# A nanobody meets a human CUB domain-containing protein

The target, human CUB domain-containing protein: PFATAPSDCGGHYTDEYGRIFNYAGPKTECVWIIELNPGEIVTVAIPDLKGFACGKEYVEVLDGPPGSESLDRICKAFSTFYYSSSNIITIKYSREPSHPPTFFEIYYFVDAWSTH

The starting nanobody, numbered sequentially along its chain: DVQLVESGGGLVQPGGSLRLSCAASGFTSVRSTMGWFRQAPGKEREFIGAIILVFDFPYYADSEQGRFTISRDNSKNTLYLQMNSLRPEDTAVYYCAKSERLTSRMARPEAYKYWGQGTLVTVSS

Computed backbone of the complex, before any changes:
């Protein structure tokens, strides 16, 4: 099930699919961990990052738990997809303290092409 | 069993518009992807675009030039393809397809389990 309310700064997601909304509060670094069943691959889809201020804020997609290799660090996206190599993917949002957070919505799901 | 039925095809002059419909019936799930493909005589089936139903998130082939738009109704049982500025090269049988599960491989015909019979679009003066 999905929630349309503003999200906390980060979280741990285990559903087969979901939506991640940016945090609108005072924290400047937020981390969302998507952890599916072993053997499953996570696909992350970013419809866009409309209104992002490049150089002042970014989204980063990590291939695994926090501290893992970065797949990309972005401030622009349009219908963009990222794929994990394992059952875990991490999404990080970071902004300069003086810059207000920009809204985003990111989708994830277990990808039917990911098995084996 | 899921059934897909396309409609709205026909003869149209160059520069014209058509809206194709794909009615889905049977046991259906929003945890899947629906797409539009076309096949011109003597050519391979070509991906046009798709929509990930649960997110209402459309995705178009890289070759798409903004003339076609995918949408669906509030019931989410009917998929549409709005085609504008039609050219003779758009003449083809247009197919609606639905996957069994969520997939990022939307341009791959192999990702889709269910297919409609097709609807013919002829663009000719």
């Amino acid at each position: 099930p999905f929630a349309t309310a503003p999200s906390d700064c980060g979280g741990h997601y285990t559903d087969e699919y979901g939506r991640i909304f940016n945090y609108a509060g005072p924290k400047t670094e937020c981390v969302w961990i998507i952890e599916l069943n072993p053997g499953e691959i996570v696909t992350v889809a970013i419809p866009d990052l409309k209104g992002f201020a490049c150089g002042k804020e970014y989204v980063e997609v990590l291939d695994g738990p926090p501290g893992s290799e970065s797949l990309d660090r972005i401030c622009k996206a349009f219908s963009t997809f990222y794929y994990s190599s394992s059952n875990i993917i991490t999404i990080k949002y970071s902004r300069e303290p003086s810059h207000p957070p920009t809204f985003f919505e990111i989708y994830y799901f277990v990808d039917a092409w990911s098995t084996h | 069993d899921v059934q897909l039925v396309e409609s709205g095809g026909g003869l149209v002059q160059p520069g014209g518009s058509l809206r194709l419909s794909c009615a889905a019936s049977g046991f259906t799930s929003v945890r899947s992807t629906m797409g539009w493909f076309r096949q011109a005589p003597g050519k391979e089936r070509e991906f046009i675009g798709a929509i990930i139903l649960v997110f209402d998130f459309p995705y178009y082939a890289d070759s798409e030039q903004g003339r076609f738009t995918i949408s669906r109704d509030n019931s989410k049982n009917t998929l549409y393809l709005q085609m504008n500025s039609l050219r003779p090269e758009d003449t083809a049988v247009y197919y609606c397809a639905k996957s069994e599960r969520l997939t990022s491989r939307m341009a791959r015909p192999e990702a889709y389990k269910y297919w409609g019979q097709g609807t013919l679009v002829t663009v000719s003066s």

Every structure and binding effect here was computed rather than measured.

## CDR1, CDR2 and the target's strands

Trial 1 put R31Y and V54I into the starting nanobody, our first reference, and predicted binding was weaker. In CDR1, Y31 added a hydrogen bond to target Y17. In CDR2, however, I54 left Y17 for target P1 and F2, and binder F55 lost Y17 too. Uncovering that ring may have outweighed the new bond.

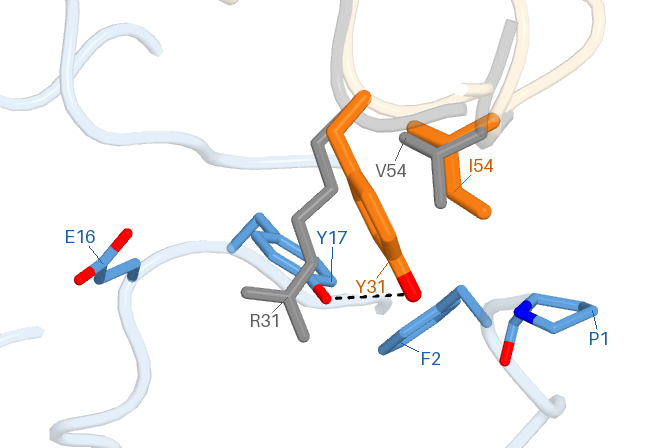
V54I and R31Y, with old side chains in gray, new ones in orange, and target P1, F2, E16 and Y17 in blue. The close-ups each come from a single predicted structure, whose polar contacts are dashed; some don't hold up in repeat predictions, and the text doesn't count them.

Trial 2 combined R31W, F57Q and E110M, and the modelled interface deteriorated sharply. The nanobody shifted, with W31 spreading over target Y17 and its neighbors, while M110 made little contact. Binder F57 had covered target A45, P47, S79, F81 and Y107. Polar glutamine only skimmed the edge of this largely nonpolar patch, probably a poor match.

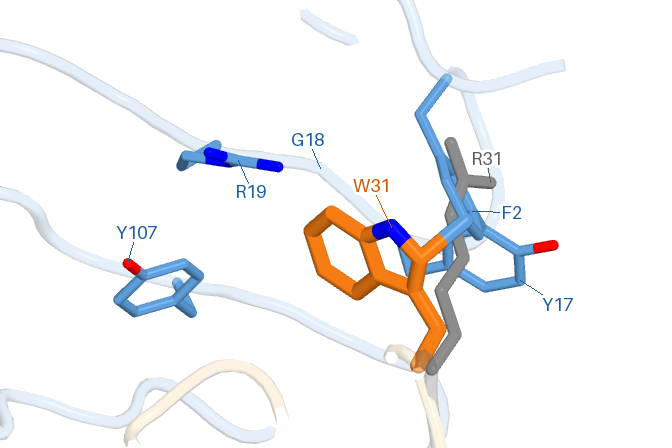
R31W near target F2, Y17, G18, R19 and Y107, with the old binder overlaid on the new pose.

With F57L and L102I, trial 3 was predicted to bind more tightly. The smaller L57 retained just target P47 and Y107. In CDR3, I102 preserved the contact with target F109 and the backbone hydrogen bond to A112, while binder S104 gained target F81 and F109. Perhaps CDR3 sat better, although neither substitution was isolated. This became the reference.

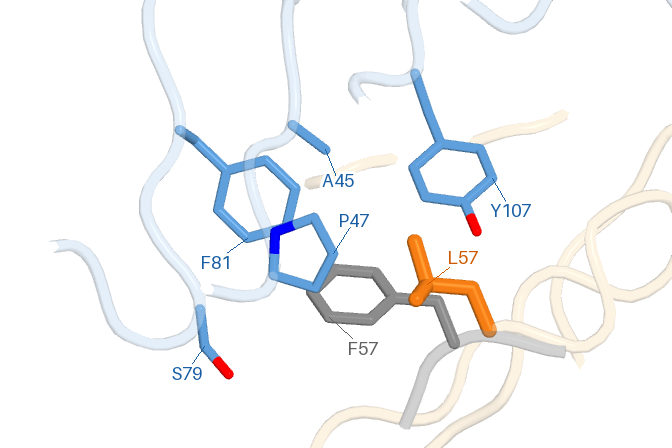
F57L beside target A45, P47, S79, F81 and Y107.

## Around target F109 and F81

Trial 4 introduced S99T and I102L, which were predicted to destabilize the complex. Position 99 had no lasting target contact either way. L102 reached target Y17, but binder I52 and S104 both lost target F109, possibly the costlier change.

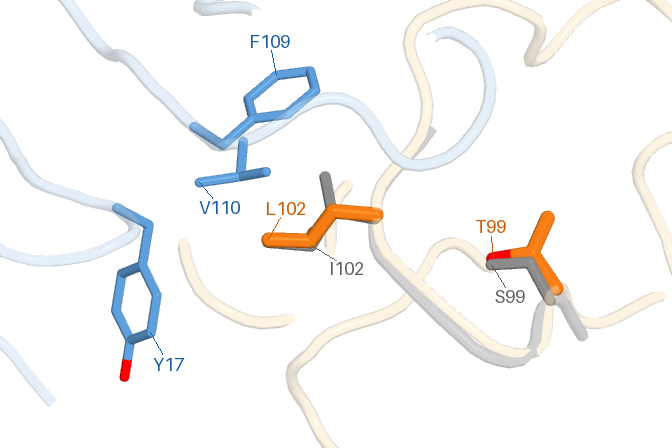
I102L and S99T, with target Y17, F109 and V110.

In trial 5, L57F, S99T, I102L and A111V gave weaker predicted binding. F57 recovered target S79 and F81, while T99 and V111 stayed off the target. Binder S104 again lost target F81 and F109, so broader coverage by CDR2 apparently could not compensate.

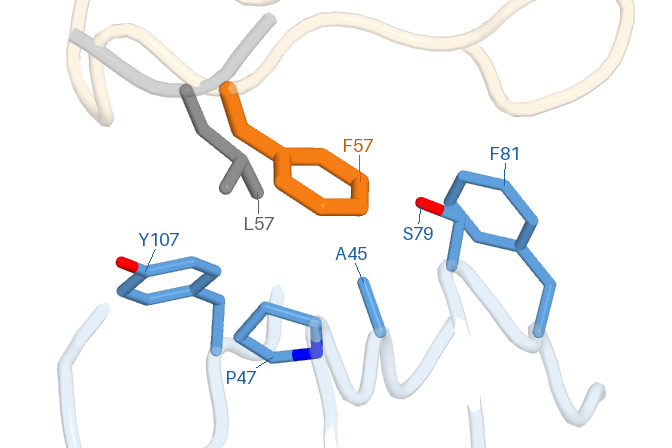
L57F beside target A45, P47, S79, F81 and Y107.

Trial 6 paired R31K with I102L and left predicted binding about the same. Lysine, positive like arginine, kept the salt bridge to target E16, and L102 kept the backbone bond to target A112. Notice that binder I52 and S104 lost target F109 here too, so those losses alone could not explain trial 4.

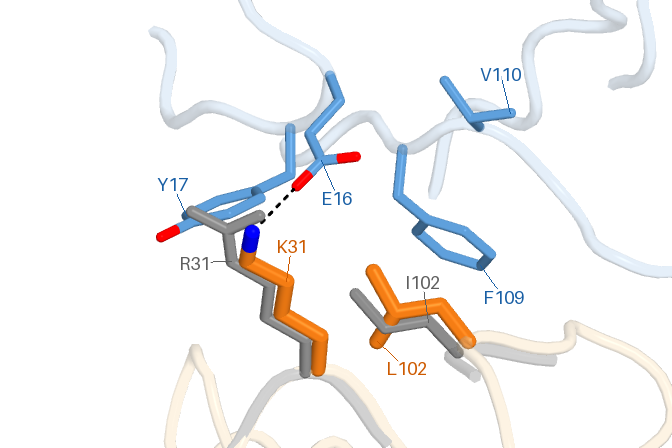
I102L and R31K, with target E16, Y17, F109 and V110.

R31Y and R101I followed in trial 7, and the modelled interface neither improved nor deteriorated appreciably. Y31 traded the salt bridge with target E16 for a hydrogen bond to the backbone of target V110. I101 settled against target A112, which arginine had only brushed. The gains and losses may have cancelled.

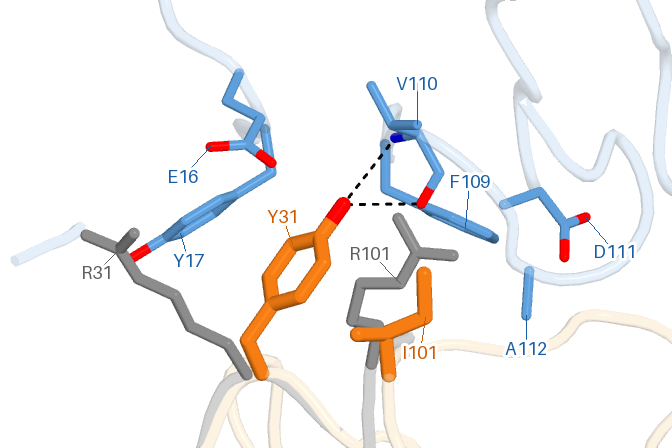
R31Y and R101I, with target E16, Y17 and F109 through A112.

Trial 8, carrying L57F, I102L and A111V, was expected to be a weaker binder. F57 regained target S79 and F81, L102 reached target Y17, and V111 met target W113. Against that, binder Y59 lost target S79 and binder S104 lost target F109. Added nonpolar contact was evidently no guarantee of improvement.

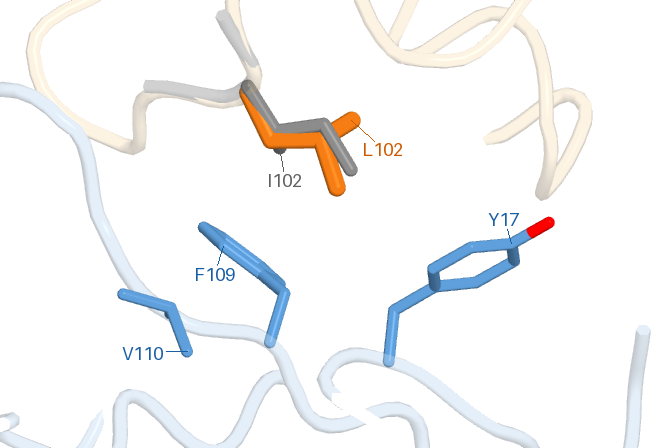
I102L beside target Y17, F109 and V110.

Trial 9 joined L57F to R101E, and the design was predicted to bind more weakly. F57 covered its original patch, and E101 grazed target A112 much as arginine had. The contacts offered no clear explanation, although a negative charge may have been unwelcome near the target loop bearing D111.

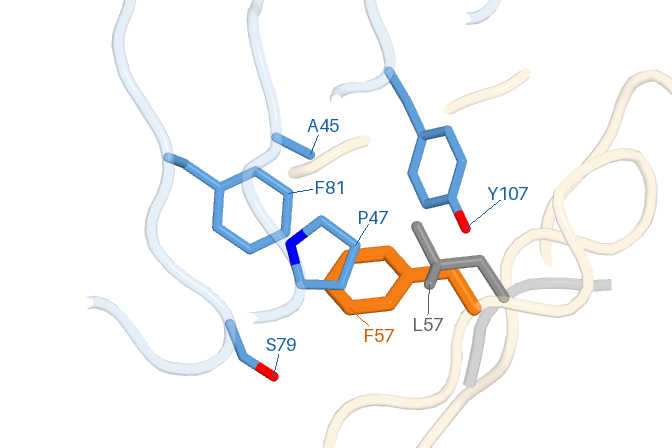
L57F with target A45, P47, S79, F81 and Y107.

For trial 10, the substitutions were M34E, L57F and A111V, and predicted binding hardly moved. Positions 34 and 111 stayed clear of the target, while F57 again reached further than leucine. Phenylalanine at 57 was therefore not always a liability.

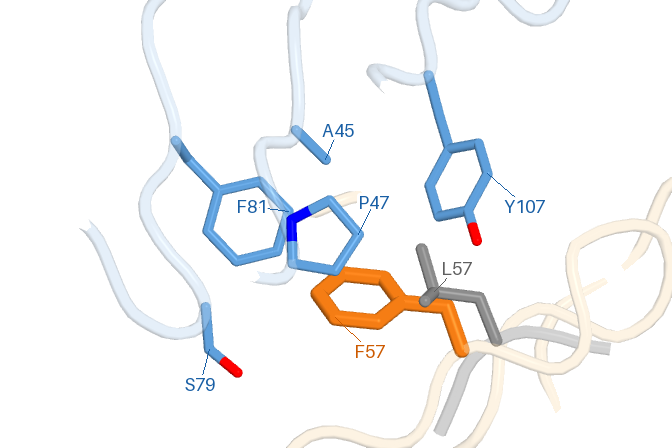
L57F and the target patch of A45, P47, S79, F81 and Y107.

## From target Y17 to the W113 loop

Trial 11 brought V54W and T103M, and predicted binding was far weaker. W54 still touched target Y17, but its neighbor F55 lost that contact, suggesting crowding by the bulky indole. M103 leaned on target A112 and W113, which threonine had only skimmed, while binder S104 lost target F81 and F109. Either enlargement could have been responsible.

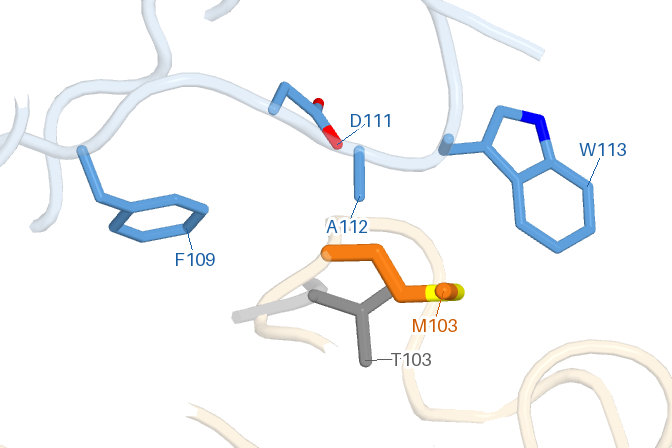
T103M beside target F109, D111, A112 and W113.

Trial 12 combined R31K, L57F and M106G, and the modelled interface improved slightly. K31 preserved the salt bridge to target E16. Glycine gave up methionine's contact with target F81, while F57 reclaimed that ring and binder T103 gained a hydrogen bond to target D111. Removing methionine may have eased packing around the ring. All three substitutions entered the reference.

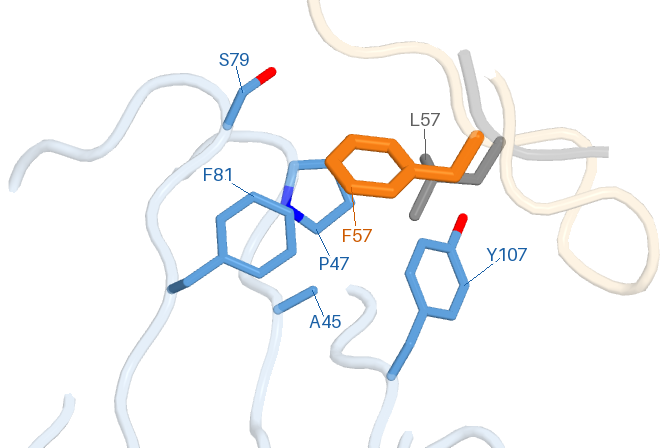
L57F near target A45, P47, S79, F81 and Y107.

In trial 13, I102L and A111V made no appreciable difference to predicted binding. Leucine added target Y17 just as binder V54 lost it, perhaps an even trade. Valine rested against target W113, as alanine already had.

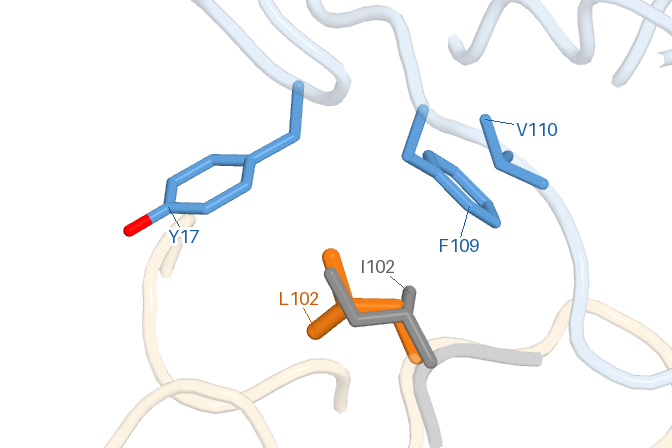
I102L with target Y17, F109 and V110.

Trial 14, with V30D and I102L, was predicted to bind about as tightly as the reference. Position 30 remained outside the interface, and L102 again added target Y17 while holding F109 and A112. The two isomers seemed nearly interchangeable here.

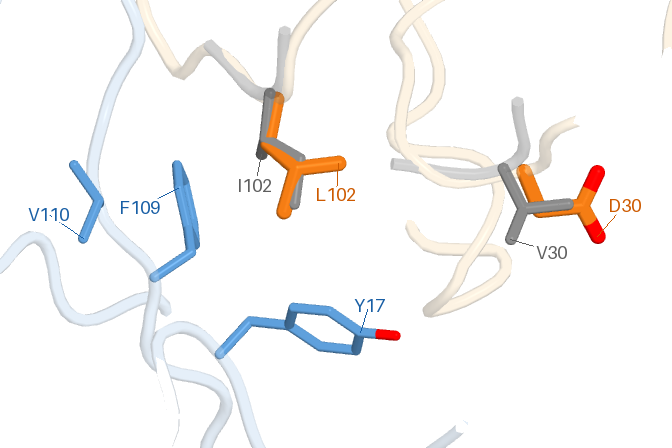
I102L and V30D, with target Y17, F109 and V110.

## The flanks of CDR2 and CDR3

Trial 15 made P58T, S99T, I102L and A111V, together predicted to stabilize the complex slightly. Proline had only brushed target S79, whereas T58 formed a backbone hydrogen bond to it, and neighboring F57 gained target I46. L102 added target Y17, T99 made no lasting contact, and V111 eased away from target W113. A less constrained CDR2 backbone might have helped, though similar contacts had appeared in trial 13 without benefit. The whole set was carried forward.

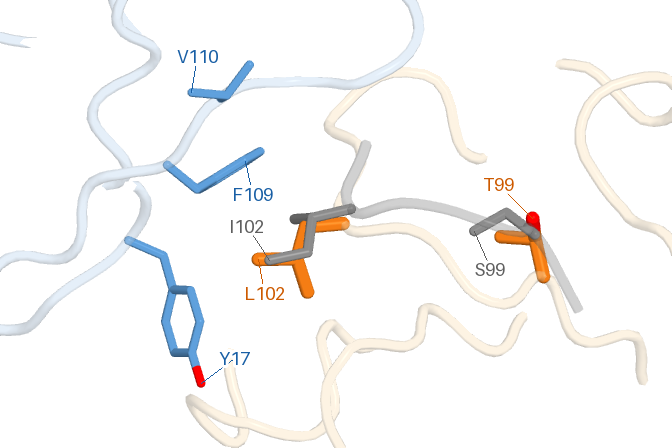
I102L and S99T, shown with target Y17, F109 and V110.

With V54Q, Y59M, L102A and V111W in trial 16, the modelled interface deteriorated. Q54 lost the backbone hydrogen bond to target R19, M59 scarcely reached target F81 where tyrosine had rested, and the short A102 lost target Y17. W111 gained target A112 and W113, apparently too little to repay the thinner packing elsewhere.

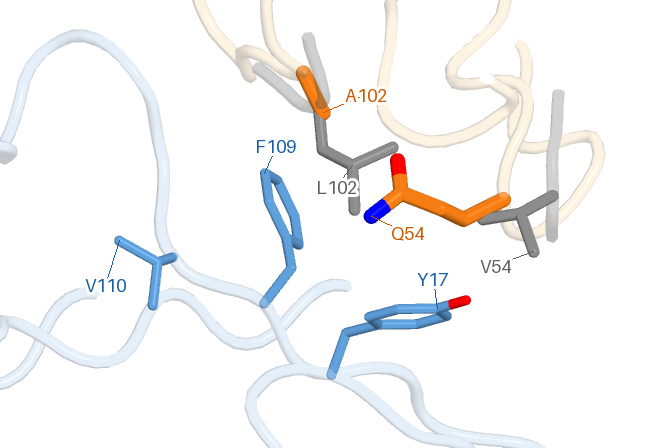
L102A and V54Q, with target Y17, F109 and V110.

Trial 17 introduced D56N and R101G, giving what was expected to be a slightly stronger binder. Position 56 made no persistent target contact before or after, and glycine loosened the contact arginine had made with target A112. The contacts did not explain the gain, though altered charge or loop flexibility might. This became the reference.

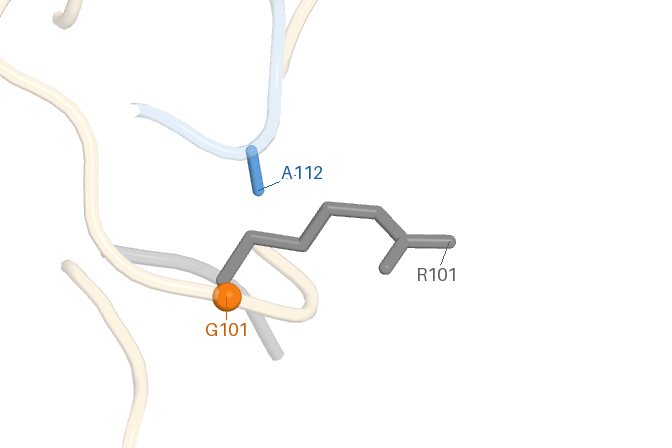
R101G beside target A112.

## The interface as a whole

The best design was that of trial 17: DVQLVESGGGLVQPGGSLRLSCAASGFTSVKSTMGWFRQAPGKEREFIGAIILVFNFTYYADSEQGRFTISRDNSKNTLYLQMNSLRPEDTAVYYCAKTEGLTSRGARPEVYKYWGQGTLVTVSS

It carried R31K, D56N, P58T, S99T, R101G, M106G and A111V, with F57 and L102 restored. Its interface was modelled with confidence, and it was predicted to bind far more tightly than the starting nanobody.

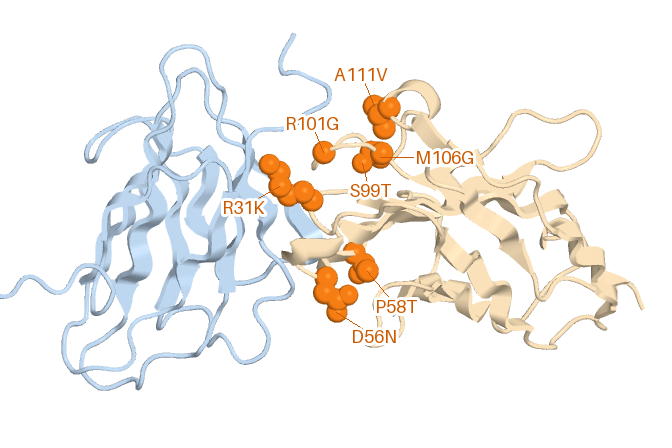
The final complex, with the target in pale blue, the binder in pale orange, and side chains that differ from the start as orange spheres.

So what did this target want? The predictions favored nonpolar and aromatic side chains across its strands: binder F55 against target Y17, R19, Y107 and F109, binder I52 and Y59 against target F81, and phenylalanine or leucine at binder 57 over target P47 and Y107. Leucine or isoleucine suited binder 102, covering target F109 while its backbone bonded to A112.

Around that core, they favored polar partners: a positive residue at binder 31 for target E16, though tyrosine was tolerated in one combination; backbone bonds from binder V54 and T58 to target R19 and S79; and the small hydroxyl residues T103 and S104 for target D111. Binder 101 and 106 could do without side chains.

The predictions disfavored designs that replaced the compact binder V54, put glutamine at 57, enlarged 103, made 101 acidic, or trimmed 59 and 102. Each of those substitutions came with others, so take them as cautions drawn from combinations.